A minibinder against a bacterial deaminase-reductase domain

The surface this binder covers is a largely hydrophobic stretch of β-sheet, bordered by helices and a proline-rich loop, with an aspartate among its nonpolar side chains. It belongs to a bacterial bifunctional deaminase-reductase C-terminal domain-containing protein from the Terrabacteria group. The structures and binding effects described here all come from prediction, so take them as plausible estimates that no experiment has checked.

Target sequence: MSKVIIDITMSLDGFVTGPNDGPGNGLGDGGKVLHEWVYHPTPDDLKLLVEEPQQRLGSCVLGRRTFDIANTAWGDQPPFGPSTVFVLTHRPHDTLERGPTTFVFVTDGLHRALALARASAAGKDVMLMGADVSQQALKAGLVDELEIHVAPLLLGAGRPLFAHIGGPVPLERLRVIPTPAATHLRYRVVKAGDTSQGAPHV

Starting binder, 78 residues: SKEELLNNFWFYVSFIIGGEANKKIRELMKEDAKKAKEKGEKDPSFVKLSKENIEKLDEEEKKLYKVFMKVYDKEMNK

The binder lays its first helix across the sheet, with its second and fourth helices on the flanks. Every mutation is in the binder, and each mutant is compared with the template, meaning the best design so far.

1. I16R changes a first-helix isoleucine whose backbone hydrogen-bonds to the target's His35. The predicted stability of the complex is essentially unchanged, and the template stays. Arg16 keeps that bond, forms a salt bridge with the target's Asp7 and lies against its His35, Trp37 and Leu49. However, the binder's Tyr12 loses its own hydrogen bond to Asp7, so the mutant may simply be trading one partner of the carboxylate for another.

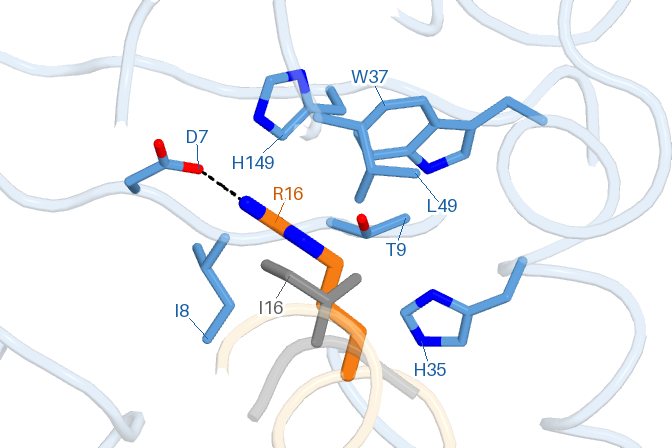
I16R beside the target's Asp7, His35, Trp37 and Leu49, with the old side chain gray, the new one orange and target residues blue, as in all the close-ups. Dashes in these pictures mark polar contacts in a single prediction; some don't hold up in repeat predictions, and the text doesn't count them.

2. E20Y replaces a second-helix glutamate that rests against the target's Ala73. The mutation is predicted to destabilize the complex and is dropped. Tyr20 finds no lasting partner on the target, and a few new contacts elsewhere do not compensate. A bulky ring may be a poor substitute for a charged side chain here.

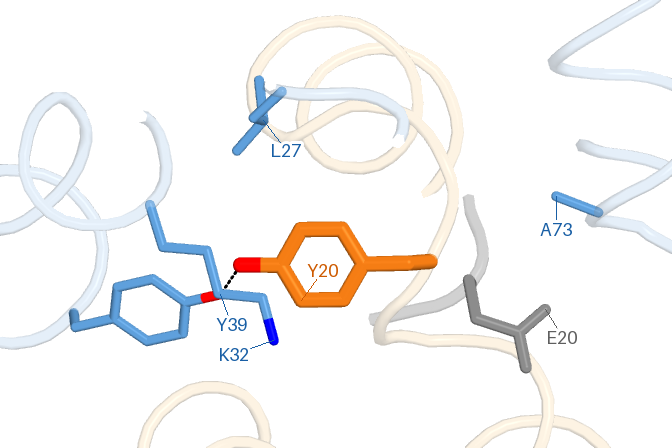
E20Y with the target's Leu27, Lys32, Tyr39 and Ala73.

3. L64S alters the fourth helix, where the leucine leans on the target's Tyr39. A large destabilization is predicted, and the template keeps its leucine. The mutant cannot be placed reliably on the target, so there are no new contacts to read. Serine is short, polar and less at home in a helix, and it probably gives up both the cover for the tyrosine ring and some of the binder's own packing.

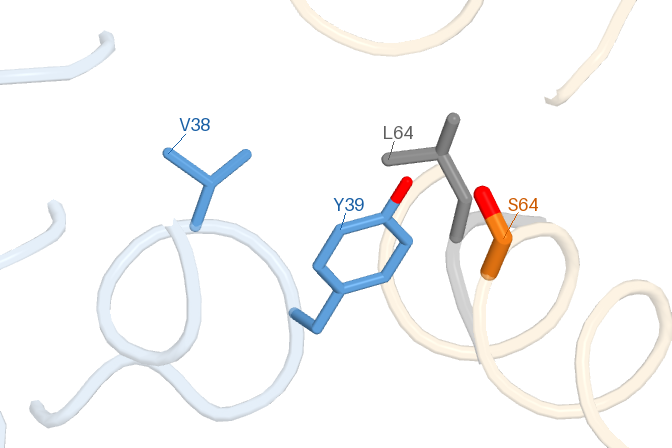
L64S overlaid on the template's pose, with the target's Val38 and Tyr39.

4. F15M and G19A come together. In the first helix, Phe15 sits against the target's Met129, while Gly19 in the second only grazes its Ala73 and Trp74. The pair is predicted to stabilize the complex, and this mutant becomes the template. Met15 retains Met129 and also reaches Trp74, and Ala19 meets the target's Ala70 and Trp74. The binder's Phe11 and Ile16 pick up target Pro82 and Asp7, respectively. A flexible methionine may fit around the tryptophan more easily, and alanine adds a methyl group while favoring a helix, but we cannot divide the credit between them.

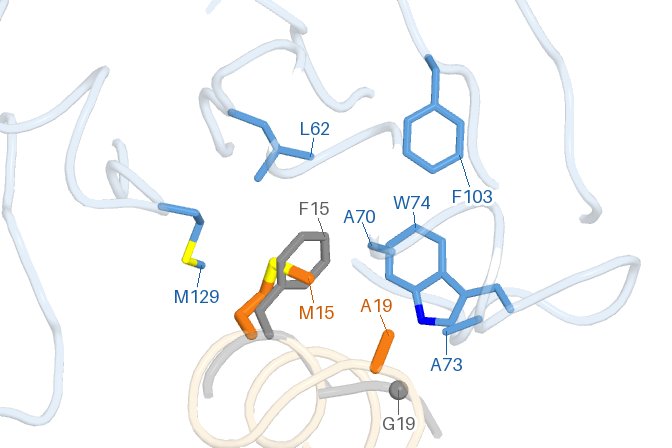
F15M and G19A among the target's Leu62, Ala70, Ala73, Trp74 and Met129.

5. A19V enlarges the new alanine, which touches the target's Ala70 and Trp74. Predicted stability hardly moves, so alanine stays. Val19 keeps both contacts, extends to target Ile69 and hydrogen-bonds through its backbone to Trp74. There seems to be room for the larger group, though valine's weaker preference for helices may cancel what it gains.

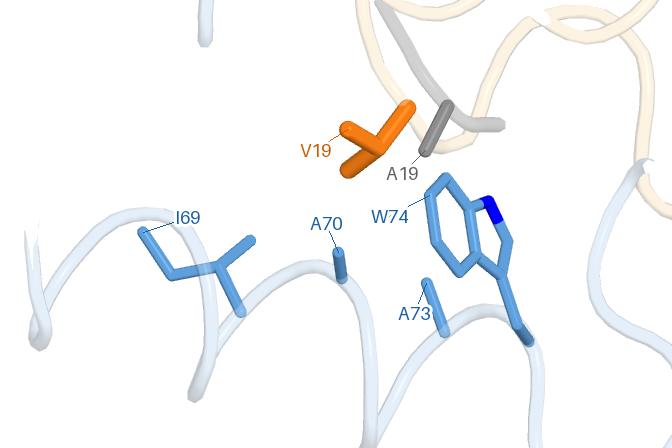
A19V facing the target's Ile69, Ala70, Ala73 and Trp74.

6. E20M puts methionine in place of the glutamate next to the target's Ala73. This is predicted to destabilize the complex severely, and it is not kept. No trustworthy binding arrangement emerges. With both tyrosine and methionine faring worse, I suspect that the glutamate's charge or polarity matters, although its modest contact with an alanine does not explain so large an effect.

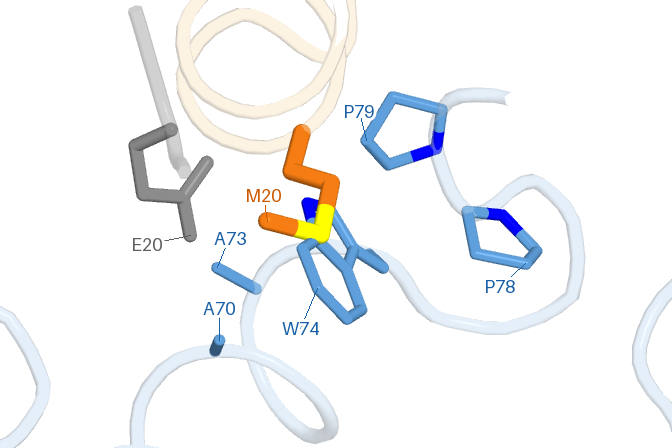
E20M overlaid on the template's pose, near the target's Ala70, Ala73, Trp74, Pro78 and Pro79.

7. F9Y adds a hydroxyl to a first-helix ring that lies against the target's Val50. The complex is predicted to be strongly destabilized, and Phe9 is retained. The mutant's position on the target is too uncertain to interpret. Presumably the hydroxyl either lacks room or ends up in nonpolar surroundings without a hydrogen-bonding partner.

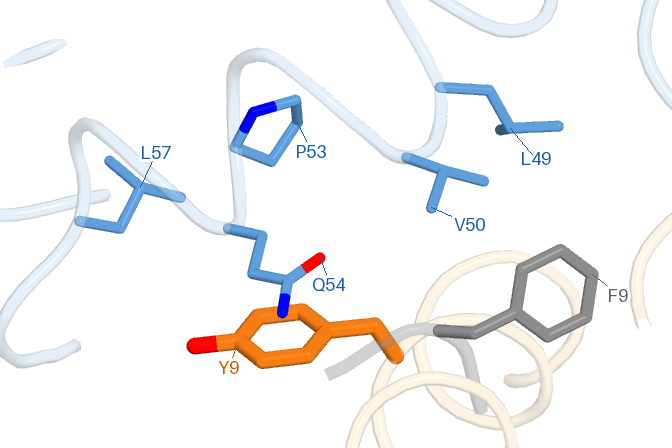
F9Y with the target's Leu49, Val50, Pro53, Gln54 and Leu57.

8. M15G removes the side chain that spans the target's Trp74 and Met129. The mutation is predicted to destabilize the complex greatly, so the methionine remains. Gly15 only brushes Met129, and the binder's Arg26 loses its hold on the target's Gln77 backbone and Pro79. Glycine probably leaves a cavity and loosens the helix. This argues for hydrophobic bulk at position 15, but does not tell us whether methionine is better than the original phenylalanine.

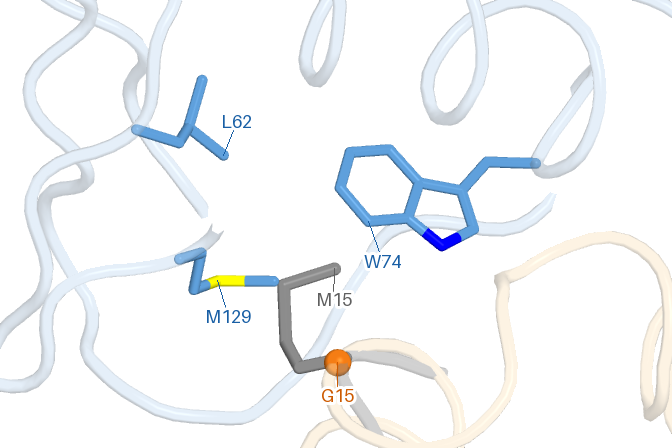
M15G with the target's Leu62, Trp74 and Met129.

9. N22T changes a second-helix asparagine that has no consistent contact with the target. It is predicted to stabilize the complex and joins the template. Thr22 makes only glancing contact with the target's Trp74, and the binder's Arg26 actually loses its hydrogen bond to the backbone of target Gln77. The contacts do not account for the gain, which might come from packing within the binder.

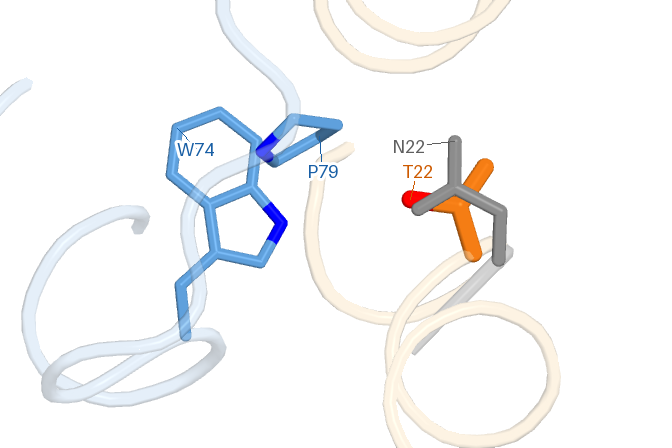
N22T near the target's Trp74 and Pro79.

10. Y12F and R26Q are made together. Tyr12, in the first helix, hydrogen-bonds to the target's Asp7 and touches its Leu49, Pro53 and Met127, while Arg26, in the second, rests on its Pro79. The double mutant is predicted to destabilize the complex, and neither mutation is kept. Gln26 still meets Pro79, but Phe12 lacks the bond to Asp7 and contacts only Pro53 and Leu57. The binder's Phe11, Ile16 and Val67 also shed contacts. The missing hydroxyl is the likelier cause, since it leaves the aspartate without its tyrosine partner, but neither mutation is tested alone.

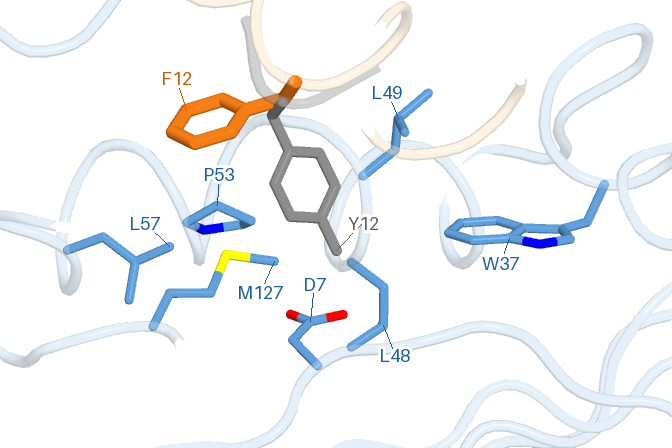
Y12F among the target's Asp7, Leu49, Pro53, Leu57 and Met127.

11. L5F sits early in the first helix, where the leucine just skims the target's Gln54. The prediction is that it stabilizes the complex, and the mutant is the new template. Phe5 lies against the target's Val50 and Gln54, and its backbone hydrogen-bonds to Gln54. The binder's Tyr12 gains a hydrogen bond to the backbone of target Leu48, and its Val71 reaches target Leu46, although its Val67 leaves target Tyr39. The broader ring probably covers surface that leucine leaves open, extending the patch around the binder's Phe9.

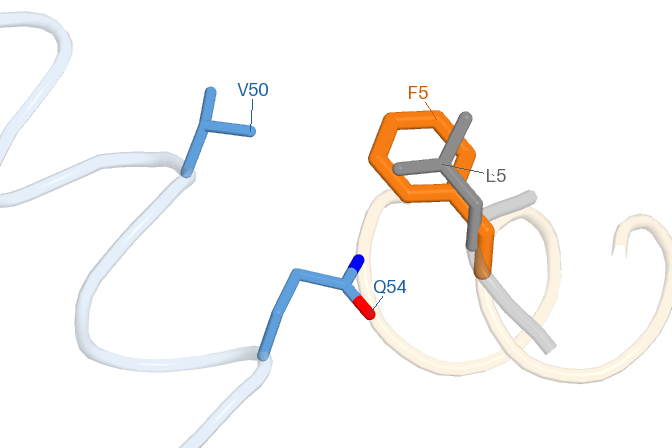
L5F beside the target's Val50 and Gln54.

12. E60D shortens a fourth-helix glutamate that lightly touches the target's Lys32 and Tyr39. The predicted effect is neutral, and the template is unchanged. Asp60 does form a salt bridge with Lys32. At the edge of an interface, water competes for both charges, which may be why the pairing adds so little.

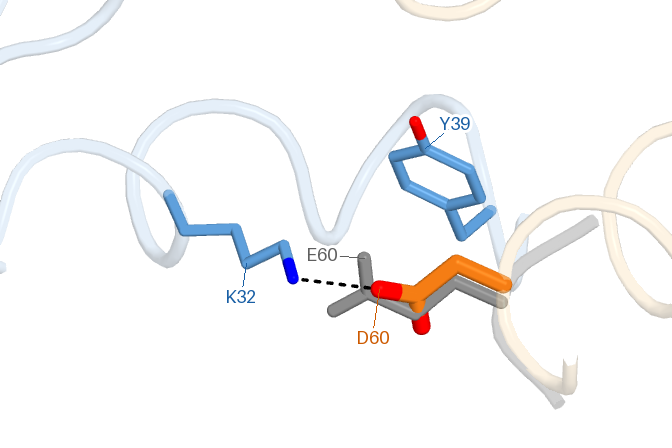
E60D with the target's Lys32 and Tyr39.

13. R26L replaces an arginine that, in the present template, only grazes the target's Trp74 and Pro78. The complex is predicted to be about as stable as before, so arginine stays. Leu26 settles against target Pro79, and the backbone of the binder's Ala19 gains a hydrogen bond to Trp74. Tolerance of leucine suggests that the charge here is dispensable, which also fits with Y12F being the costlier half of the earlier double mutant.

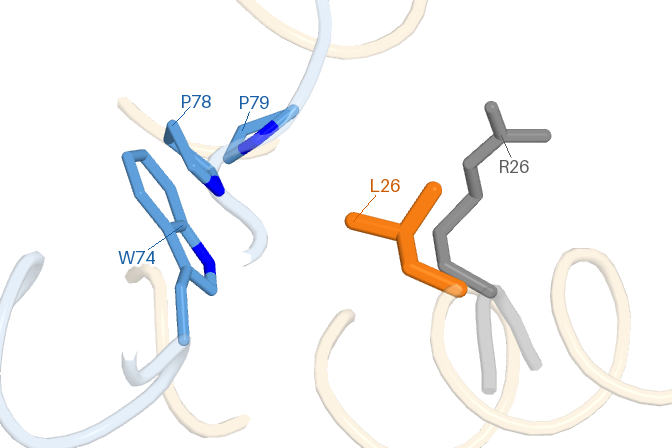
R26L alongside the target's Trp74, Pro78 and Pro79.

14. I16R is now made in the current template, where Ile16 loosely touches the target's Asp7, Ile8, Thr9, His35, Trp37 and Val38. This time it is predicted to destabilize the complex, and it is discarded. Arg16 again forms a salt bridge with Asp7 and a backbone hydrogen bond to His35, and it lies against Trp37. Again the binder's Tyr12 loses Asp7, and now its Phe5 also loses the hydrogen bond to target Gln54. The same exchange at the aspartate may cost more once there is a closer fit along the first helix to disturb.

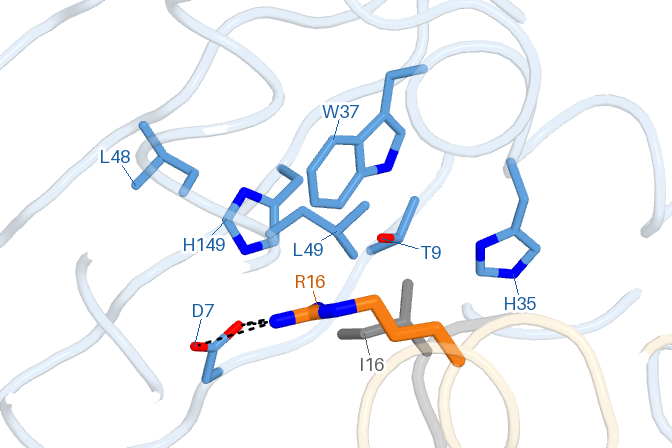
I16R with the target's Asp7, Thr9, His35, Trp37 and Leu49.

15. K70E reverses the charge of a fourth-helix lysine that makes no regular contact with the target. No real change in stability is predicted, and the lysine is kept. Glu70 likewise stays clear of the target, so the position probably faces solvent, where either charge will do.

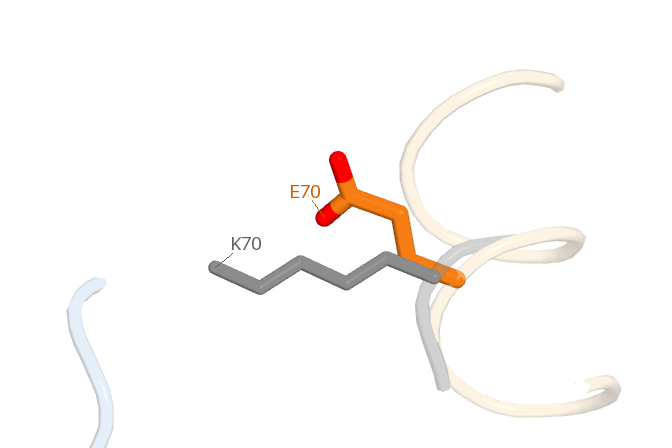
K70E, with no target residue close enough to be drawn.

16. K23I changes a second-helix lysine that is only marginally in touch with the target's Ala73. The mutation leaves predicted stability about level and is not carried forward. Ile23 makes contact with both Ala73 and Trp74 of the target. As at positions 19 and 26, extra hydrophobic contact on this flank seems to be tolerated without being rewarded.

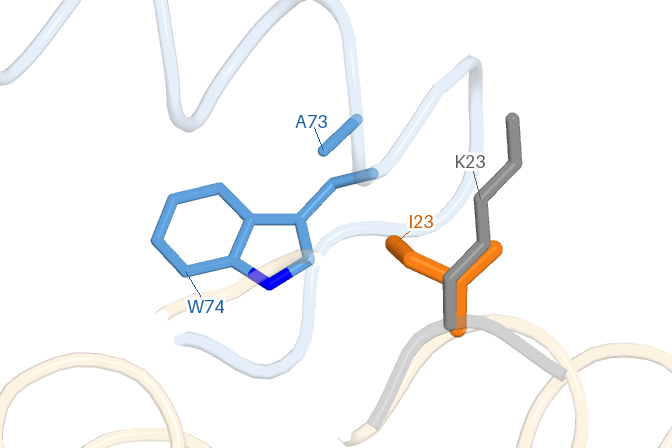
K23I next to the target's Ala73 and Trp74.

The best design is the template established by mutant 11, carrying L5F, F15M, G19A and N22T. It is predicted to form a far more stable complex than the starting binder, and its interface is modelled with confidence.

Final binder: SKEEFLNNFWFYVSMIIGAEATKKIRELMKEDAKKAKEKGEKDPSFVKLSKENIEKLDEEEKKLYKVFMKVYDKEMNK

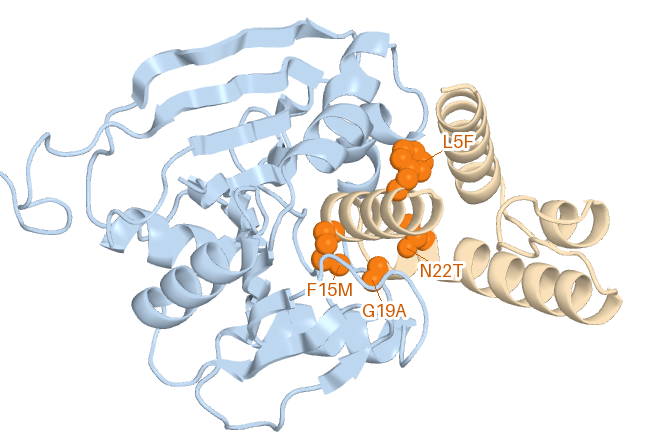
The whole final complex, with the target pale blue, the binder pale orange and the side chains that differ from the start as orange spheres.

What the predictions favor against this target is, above all, a first helix with large hydrophobic side chains. The binder's Phe5 and Phe9 cover the target's Val50, with Phe5 also on Gln54. Its Phe11, never mutated here, fills the patch formed by target Leu57, Cys60, Phe80, Gly81, Pro82 and Val85. Position 15 needs nonpolar bulk, and in the final model its methionine lies against the target's Leu62 and Met129. Tyrosine appears to suit position 12, where it offers a hydrogen bond to target Asp7 and a ring for Leu49 and Pro53.

On the flanks, the predictions favor a small nonpolar residue at binder position 19, facing the target's Ala70 and Trp74, and leucine at 64, which joins the binder's Ile17 around target Tyr39. They also prefer glutamate at 20 and threonine at 22, for reasons the contacts leave unclear. The substitutions to avoid are tyrosine at 9, glycine at 15, tyrosine or methionine at 20, serine at 64, and arginine at 16, which appears to displace Tyr12 from the aspartate. Additional salt bridges or hydrophobic contacts at binder positions 23, 26 and 60 bring no predicted benefit.